Designing a minibinder for an actinomycete 3-hydroxyacyl-ACP dehydratase

Our target was 3-hydroxyacyl-ACP dehydratase from Actinomycetes: MDAGIEVTSVARSAPDAGGGGVLSAVATVAIDGTEPVFAGHYPDFPIFPGVCIVECVQRAALAVAERSGMPEPRLLAVESTRFLGAVRPGDLLTVRLELRDHEGAVRCRATASTERGEAASVRLRLSGEVAV

The starting binder had 74 residues: SNSNMVIPAEAFELLLEALREAVEIAIKAKEKPLTPEEYEELAKKILREKLRKTGKFSEKEIEEIVDVFAAIYN

Predicted structure:
């Protein structure tokens, strides 16, 4: 469940009429087959649980927010999840993120993929502001 | 495999804690391993106990959160 996260790019686009910009980022997470969760999920067919994918997305989003100068960003809510494919031991999980100001907080829209394709789509609400 | 229910951060943290505790129990049960179904039910039981202990969630809200956990557990 704990995984090393590498933020590989961050880009900021110009704000629209709403005054906030879009912060776009890519991060990667190596899914190590020695993760304890695989001992119980599932012994004969290891699959990274969907909840652990969401945790990886959350950690990536917070790392991007911190790197982009947001003070003490924190998760406020998981707003939606959709799971489309399995994540297996040894996969590299690529997380593509867009952070936008939304209703007094930050909405993070993320997709997580492996070399087999899209694994999950996640929407988070974070504290702070993207602010340009 | 899909959920549009909003999970507050505190509930999500307890969900992750419940999973970690269930994993720890599954690892220690080498002599009598849990089935996947028993493992999921253990994680749900732990989550209910954690949510109740906060005093912040009604029983209806607890069952809604547990249903989301079940949808995203697999």
């Amino acid at each position: 469940m704990d995984a090393g996260i590498e933020v590989t790019s961050v880009a900021r686009s110009a704000p629209d009429a709403g005054g906030g910009g879009v912060l776009s980022a890519v991060a990667t997470v190596a899914i190590d087959g020695t993760e304890p969760v695989f001992a119980g999920h599932y012994p004969d067919f290891p699959i990274f649980p969907g909840v652990c994918i969401v945790e990886c997305v959350q950690r990536a989003a917070l790392a991007v927010a911190e790197r982009s100068g947001m003070p003490e960003p924190r998760l406020l809510a998981v707003e939606s999840t959709r799971f489309l494919g399995a994540v297996r031991p040894g996969d590299l999980l690529t997380v593509r993120l867009e952070l936008r100001d939304h209703e007094g907080a930050v909405r993070c829209r993320a997709t997580a993929s492996t070399e087999r394709g899209e694994a999950a789509s996640v929407r988070l609400r974070l504290s702070g502001e993207v602010a340009v | 495999s899909n959920s549009n229910m909003v999970i507050p951060a505190e509930a999500f943290e307890l969900l992750l804690e419940a999973l970690r505790e269930a994993v720890e129990i599954a690892i220690k049960a080498k002599e009598k391993p849990l089935t996947p179904e028993e493992y999921e039910e253990l994680a749900k039981k732990i989550l209910r106990e954690k949510l109740r202990k906060t005093g912040k969630f009604s029983e209806k809200e607890i069952e809604e959160i547990v249903d989301v956990f079940a949808a995203i557990y697999n």

Every structure and effect on binding described here was a computed prediction, not a measurement.

1. The first mutation was Ser3Phe, in the binder's opening strand, where serine made a backbone hydrogen bond with target Thr81. Introducing it left predicted affinity essentially unchanged. Phenylalanine kept the bond and also rested against Thr81, so the backbone pairing probably mattered more than the side chain. The starting design remained the template, the best design so far, on which each next step was built.

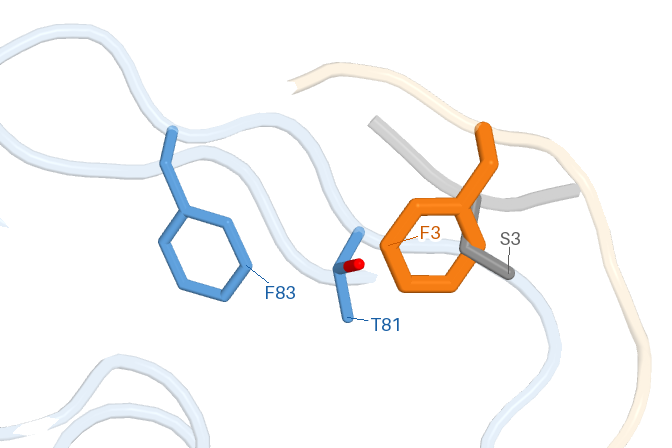
Ser3Phe beside target Thr81 and Phe83, with the old side chain gray, the new one orange and target residues blue. In every panel, a dashed line is a polar contact in that particular model; the text goes by what most predictions agree on, which may be fewer bonds.

2. Ala71Glu changed a residue in the binder's third helix that had no steady contact with the target. Predicted affinity came out flat, and the template stayed. Glutamate found no partner either. Binder Ile27 lost its packing against target Ala39, as did binder Tyr73 against target Tyr42, which suggested that both contacts were dispensable.

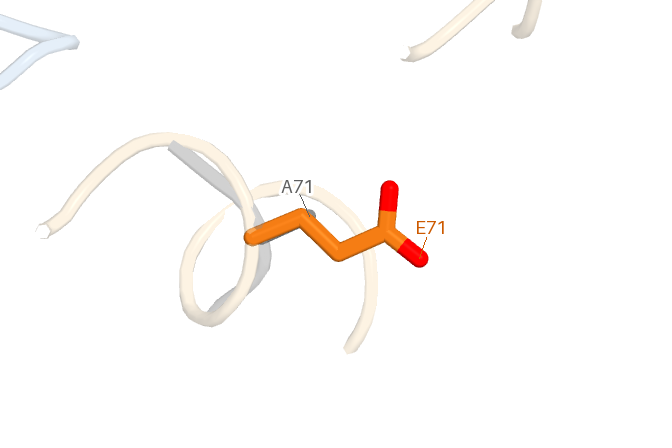
Ala71Glu, with no target residue near enough to be drawn.

3. Next came Asn4Asp, at a loop residue that only grazed target Glu79 and Ser80. Per the model, it probably did not alter affinity, and it was set aside. Aspartate grazed the same pair, perhaps too lightly for its negative charge to be repelled much by the target's glutamate.

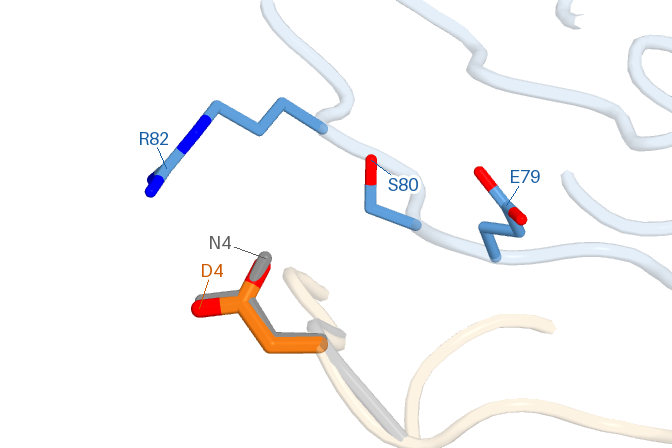
Asn4Asp with target Glu79, Ser80 and Arg82.

4. Leu16Val shortened a side chain in the binder's first helix that lay against target Val51 and Glu55. This left modelled affinity as it was, so leucine stayed. Valine reached only Glu55. Target Val51 also lost binder Phe12 but gained binder Phe69, and binder Arg20 came near the similarly charged target Arg59. The rearranged packing may have made up for the shorter side chain.

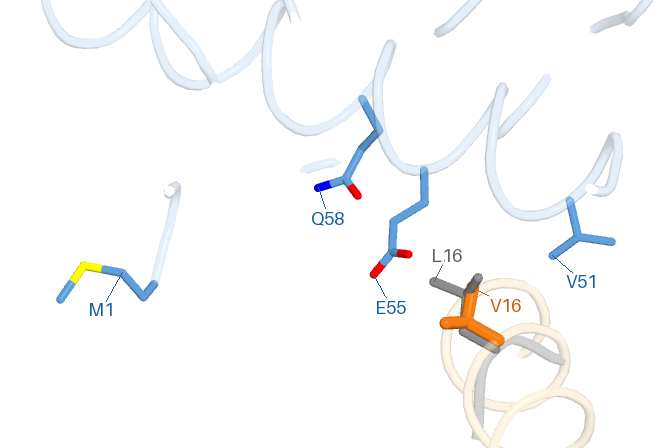
Leu16Val with target Met1, Val51, Glu55 and Gln58.

5. Tyr73Leu lay in the binder's closing loop, where tyrosine leaned on target His41 and Tyr42 and hydrogen-bonded to His41 through its backbone. Introducing leucine increased predicted affinity, and this design became the template. The backbone bond survived, although the ring's packing was gone. Binder Leu19 now met target Val51, and binder Ala26 took over from binder Tyr39 against target Gly40. A smaller side chain may have let the first helix settle more closely onto the target.

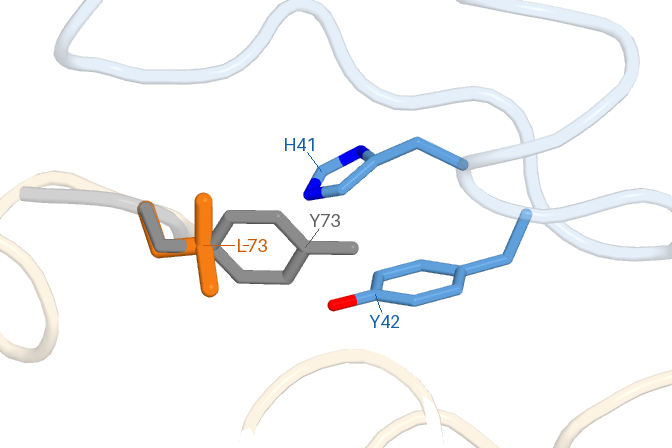
Tyr73Leu with target His41 and Tyr42.

6. This step combined Ser1Trp and Val23Trp. In the binder's strand, Ser1 paired its backbone with target Phe83, while Val23, in the first helix, touched target Val37. Predicted affinity went sharply down, and neither mutation was kept. Trp1 traded the backbone bond for packing on Phe83. Trp23 pressed against target Pro36 and Val37 and hydrogen-bonded to the Pro36 backbone. Meanwhile, binder Arg20 lost its salt bridge to target Glu55, and binder Ala26 and Ile27 came away from target Gly40 and Pro36, respectively. A bulky ring may have wedged the helix off this target loop, but the two mutations' effects could not be separated.

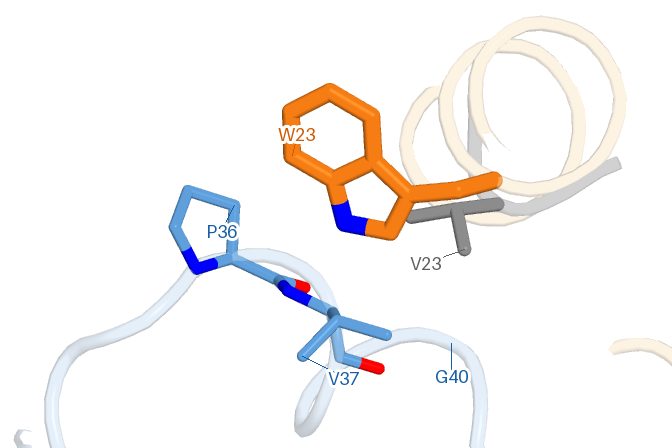
Val23Trp with target Pro36, Val37 and Gly40.

7. Pro8Leu and Phe12Val also came together. The binder's loop proline brushed target Leu76 and Ala77, and its first-helix phenylalanine sat among target Val51, Val54, Glu55 and Val78. Per the model, the pair probably lowered affinity a great deal, so the template stood. Leu8 only skimmed Ala77, Val12 hardly reached Val78, and binder Ala26 lost target Gly40. Removing a large ring from a mostly hydrophobic patch was the likeliest cause, although losing proline's rigidity could have contributed.

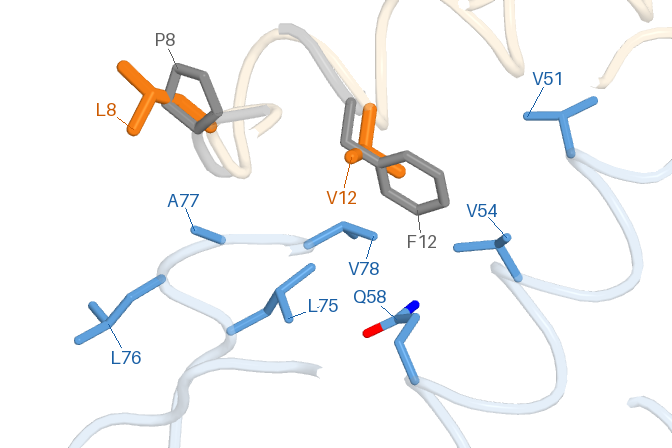
Phe12Val and Pro8Leu with target Val51, Val54, Gln58 and Leu75 through Val78.

8. Leu16Ile returned to the first-helix leucine that rested on target Val51 and Glu55. It left expected affinity where it was and was not carried forward. Isoleucine preserved both contacts. Taken with the earlier valine, this suggested that the position accepted aliphatic side chains of several shapes.

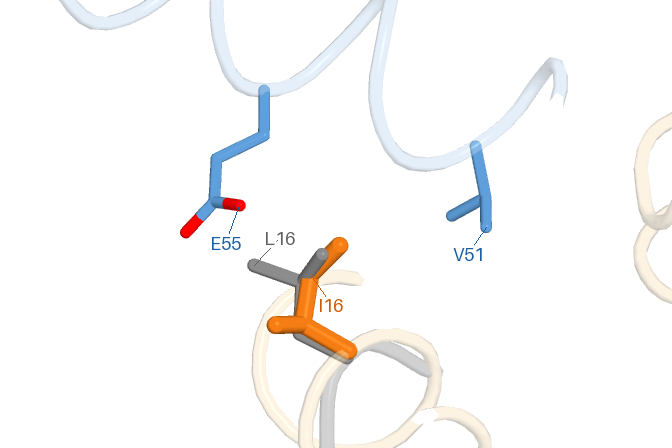
Leu16Ile with target Val51 and Glu55.

9. Then came Ser3Asn with Val68Tyr. The binder's strand serine shared a backbone bond with target Thr81, and its third-helix valine had no lasting target contact. Introducing both raised predicted affinity and gave us a new template. Asn3 kept the bond, Tyr68 lightly touched target Val78 and Thr81, and the salt bridge from binder Arg20 to target Glu55 disappeared. These contacts did not clearly explain the gain, and neither mutation was tested alone.

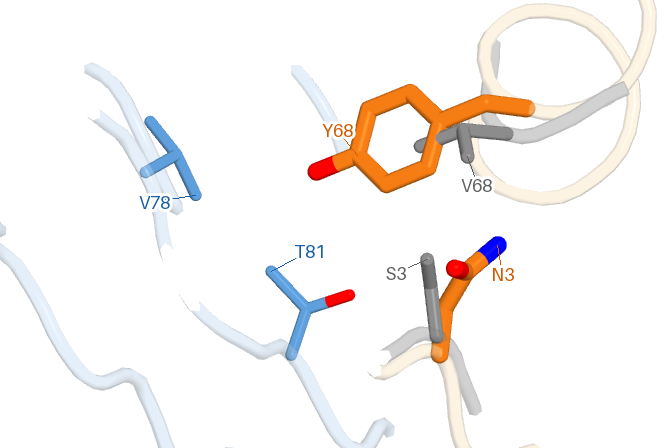
Ser3Asn and Val68Tyr with target Val78 and Thr81.

10. Glu64Lys reversed a charge on the binder's third helix, at a residue with no stable target partner. The affinity prediction was flat, and glutamate stayed. Lysine did not engage the target either, which was probably why the charge made so little difference.

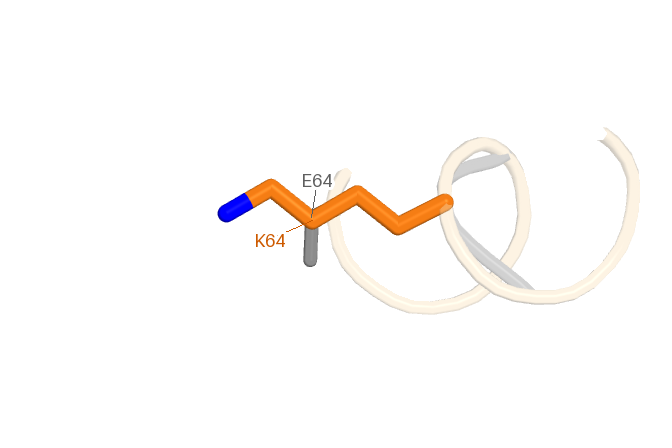
Glu64Lys, with no target residue within drawing distance.

11. Pro8Tyr replaced the loop proline that lightly brushed target Leu76 and Ala77. According to the model, it probably did not change affinity, and the template kept proline. Tyrosine settled against Ala77, binder Phe12 exchanged target Glu55 for Leu75, and binder Leu15 lost target Val51. Proline thus seemed replaceable, which strengthened the suspicion that Phe12Val had done the damage in step 7.

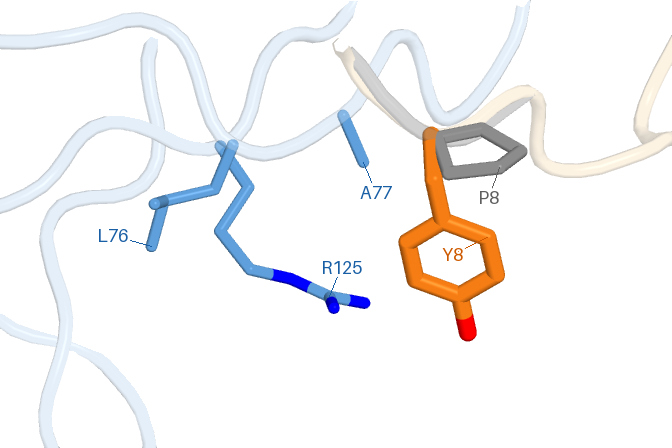
Pro8Tyr with target Leu76, Ala77 and Arg125.

12. This step paired Leu15Ile with Ile72Leu. Binder Leu15, in the first helix, touched target Val51. Binder Ile72, in the third, made backbone hydrogen bonds with target Gly50 and Val51 and lay against Val51 and Phe83. The pair left computed affinity as it stood and was dropped. Ile15 still touched Val51, while Leu72 kept the bonds and swapped its Phe83 packing for Gly50. Binder Leu73 also gained packing on target His41. Preserving the backbone bonds and the hydrophobic cover was apparently enough.

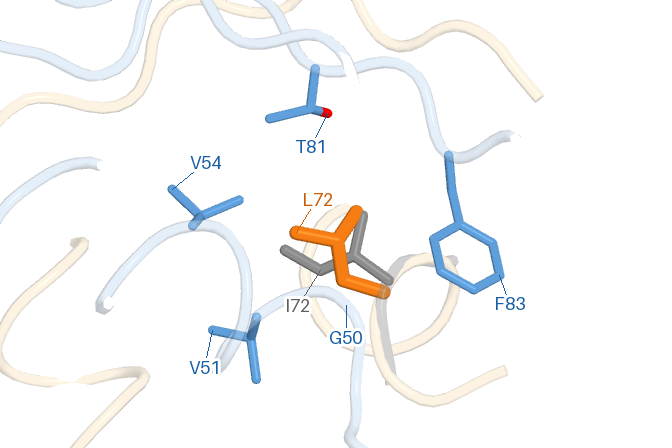
Ile72Leu with target Gly50, Val51, Val54, Thr81 and Phe83.

13. Leu19Ile and Asn74Leu followed. The binder's first-helix leucine sat against target Pro49 and Val51, and its terminal asparagine hydrogen-bonded to target Tyr42. Introducing the two left predicted affinity about the same, so neither was retained. Ile19 kept both partners, and Leu74 bonded through its backbone to target His41. Binder residues 1 to 3 lost their contacts with target Thr81 through Phe83. However, binder Val6 met target Glu79, binder Phe12 met target Leu75, and binder Arg20 regained its salt bridge to target Glu55. These gains and losses may have cancelled.

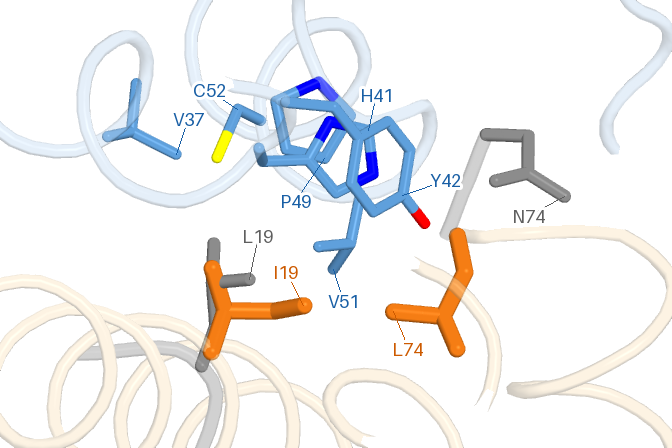
Leu19Ile and Asn74Leu with target Val37, His41, Tyr42, Pro49, Val51 and Cys52.

14. Ile7Leu altered a binder loop residue whose backbone paired with that of target Val78. Predicted affinity stayed level, and isoleucine remained. Leucine preserved the pairing, as one might expect of a bond that used no side chain. Elsewhere, binder Phe12 traded target Val51 for Leu75, binder Leu19 and Leu73 gained packing on target Val37 and His41, respectively, and binder Tyr39 lost target Tyr42, with no evident net effect.

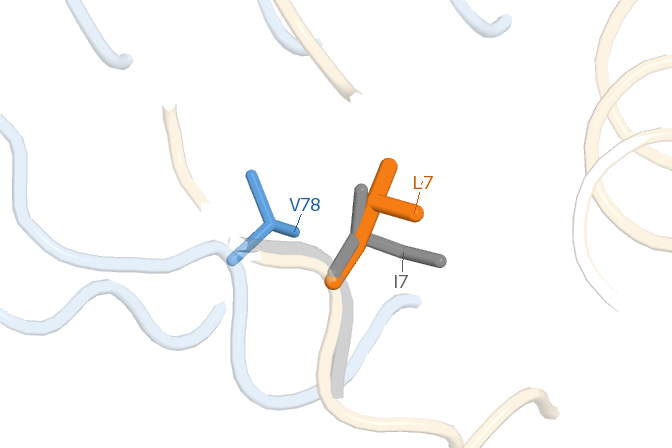
Ile7Leu with target Val78.

15. Tyr39Phe removed the hydroxyl from a ring in the binder's second helix that lay against target Gly40, His41 and Tyr42. Per the model, it probably boosted affinity, and it entered the template. Phenylalanine held on to His41 and Tyr42 but not Gly40. Binder Asn74 gained a hydrogen bond to target His41, while binder Val23 lost a contact with target Pro36. The hydroxyl had shown no hydrogen bond to the target, so removing it may have spared the cost of burying an unpaired polar group.

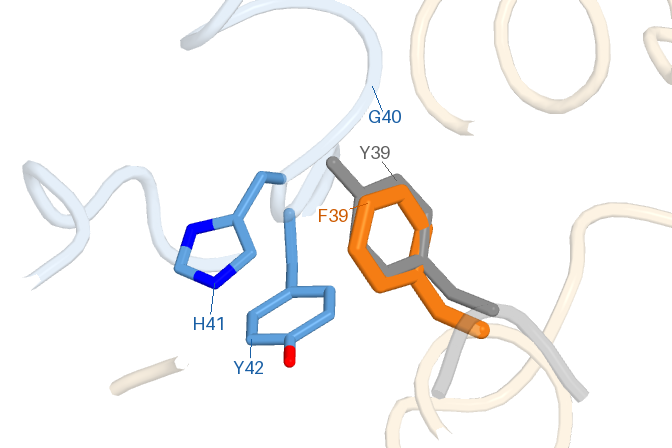
Tyr39Phe with target Gly40, His41 and Tyr42.

16. Val23Gln put a longer, polar side chain where the binder's first-helix valine touched target Val37. This weakened predicted affinity, and valine stayed. Glutamine still reached Val37, but binder Asn4 and Asn74 lost their respective hydrogen bonds to target Ser80 and His41, and binder Leu16 came off target Val51. As with tryptophan, a larger residue here may have disturbed the seating of the whole binder.

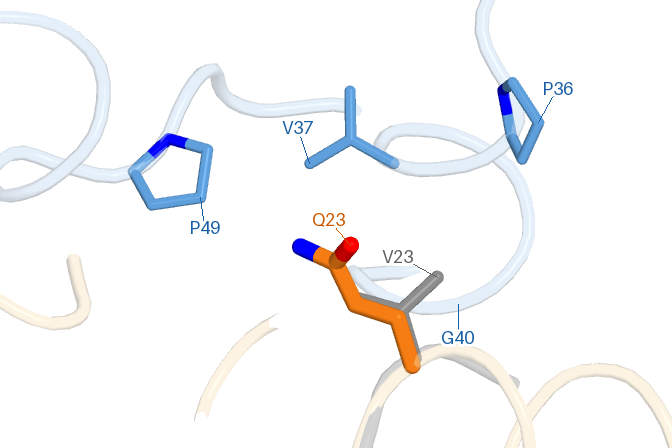
Val23Gln with target Pro36, Val37, Gly40 and Pro49.

The best design was the template from step 15, carrying Ser3Asn, Tyr39Phe, Val68Tyr and Tyr73Leu. It was predicted to bind far better than the start, and its interface was modelled with confidence.

Its sequence was: SNNNMVIPAEAFELLLEALREAVEIAIKAKEKPLTPEEFEELAKKILREKLRKTGKFSEKEIEEIVDYFAAILN

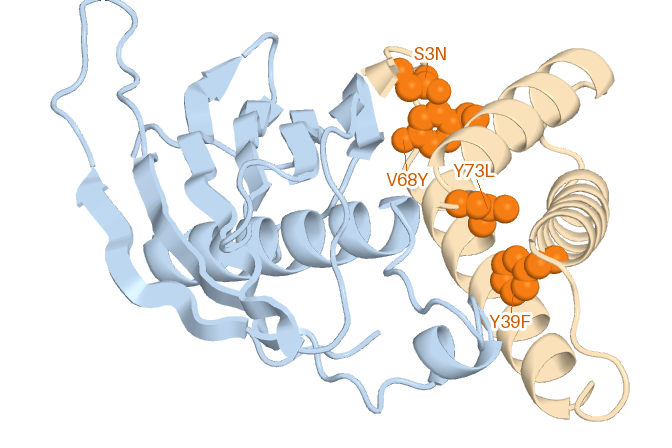
The whole final complex, with the target pale blue, the binder pale orange and side chains that differ from the start as orange spheres.

So what did this target want from a binder? The predictions favored hydrophobic cover around target Val51, supplied by binder Phe12 and aliphatic residues at positions 15, 16, 19 and 72. Those four tolerated swaps between leucine and isoleucine, whereas position 12 appeared to need its large ring. Backbone hydrogen bonds tied binder residues 1, 3, 7 and 9 to the target strand from Leu76 to Phe83, and binder residue 72 to target Gly50 and Val51.

Along the target's Pro36 to Tyr42 stretch, the predictions favored a compact valine at binder position 23, phenylalanine over tyrosine at 39, and leucine over tyrosine at 73. Elsewhere in the binder, Asn3 and Tyr68 were favored as a pair, while peripheral charge changes offered nothing and the Arg20 salt bridge seemed optional. The predictions argued against a bulky or long polar residue at binder position 23 and, on the evidence of paired mutations only, against shrinking Phe12 or placing tryptophan at position 1.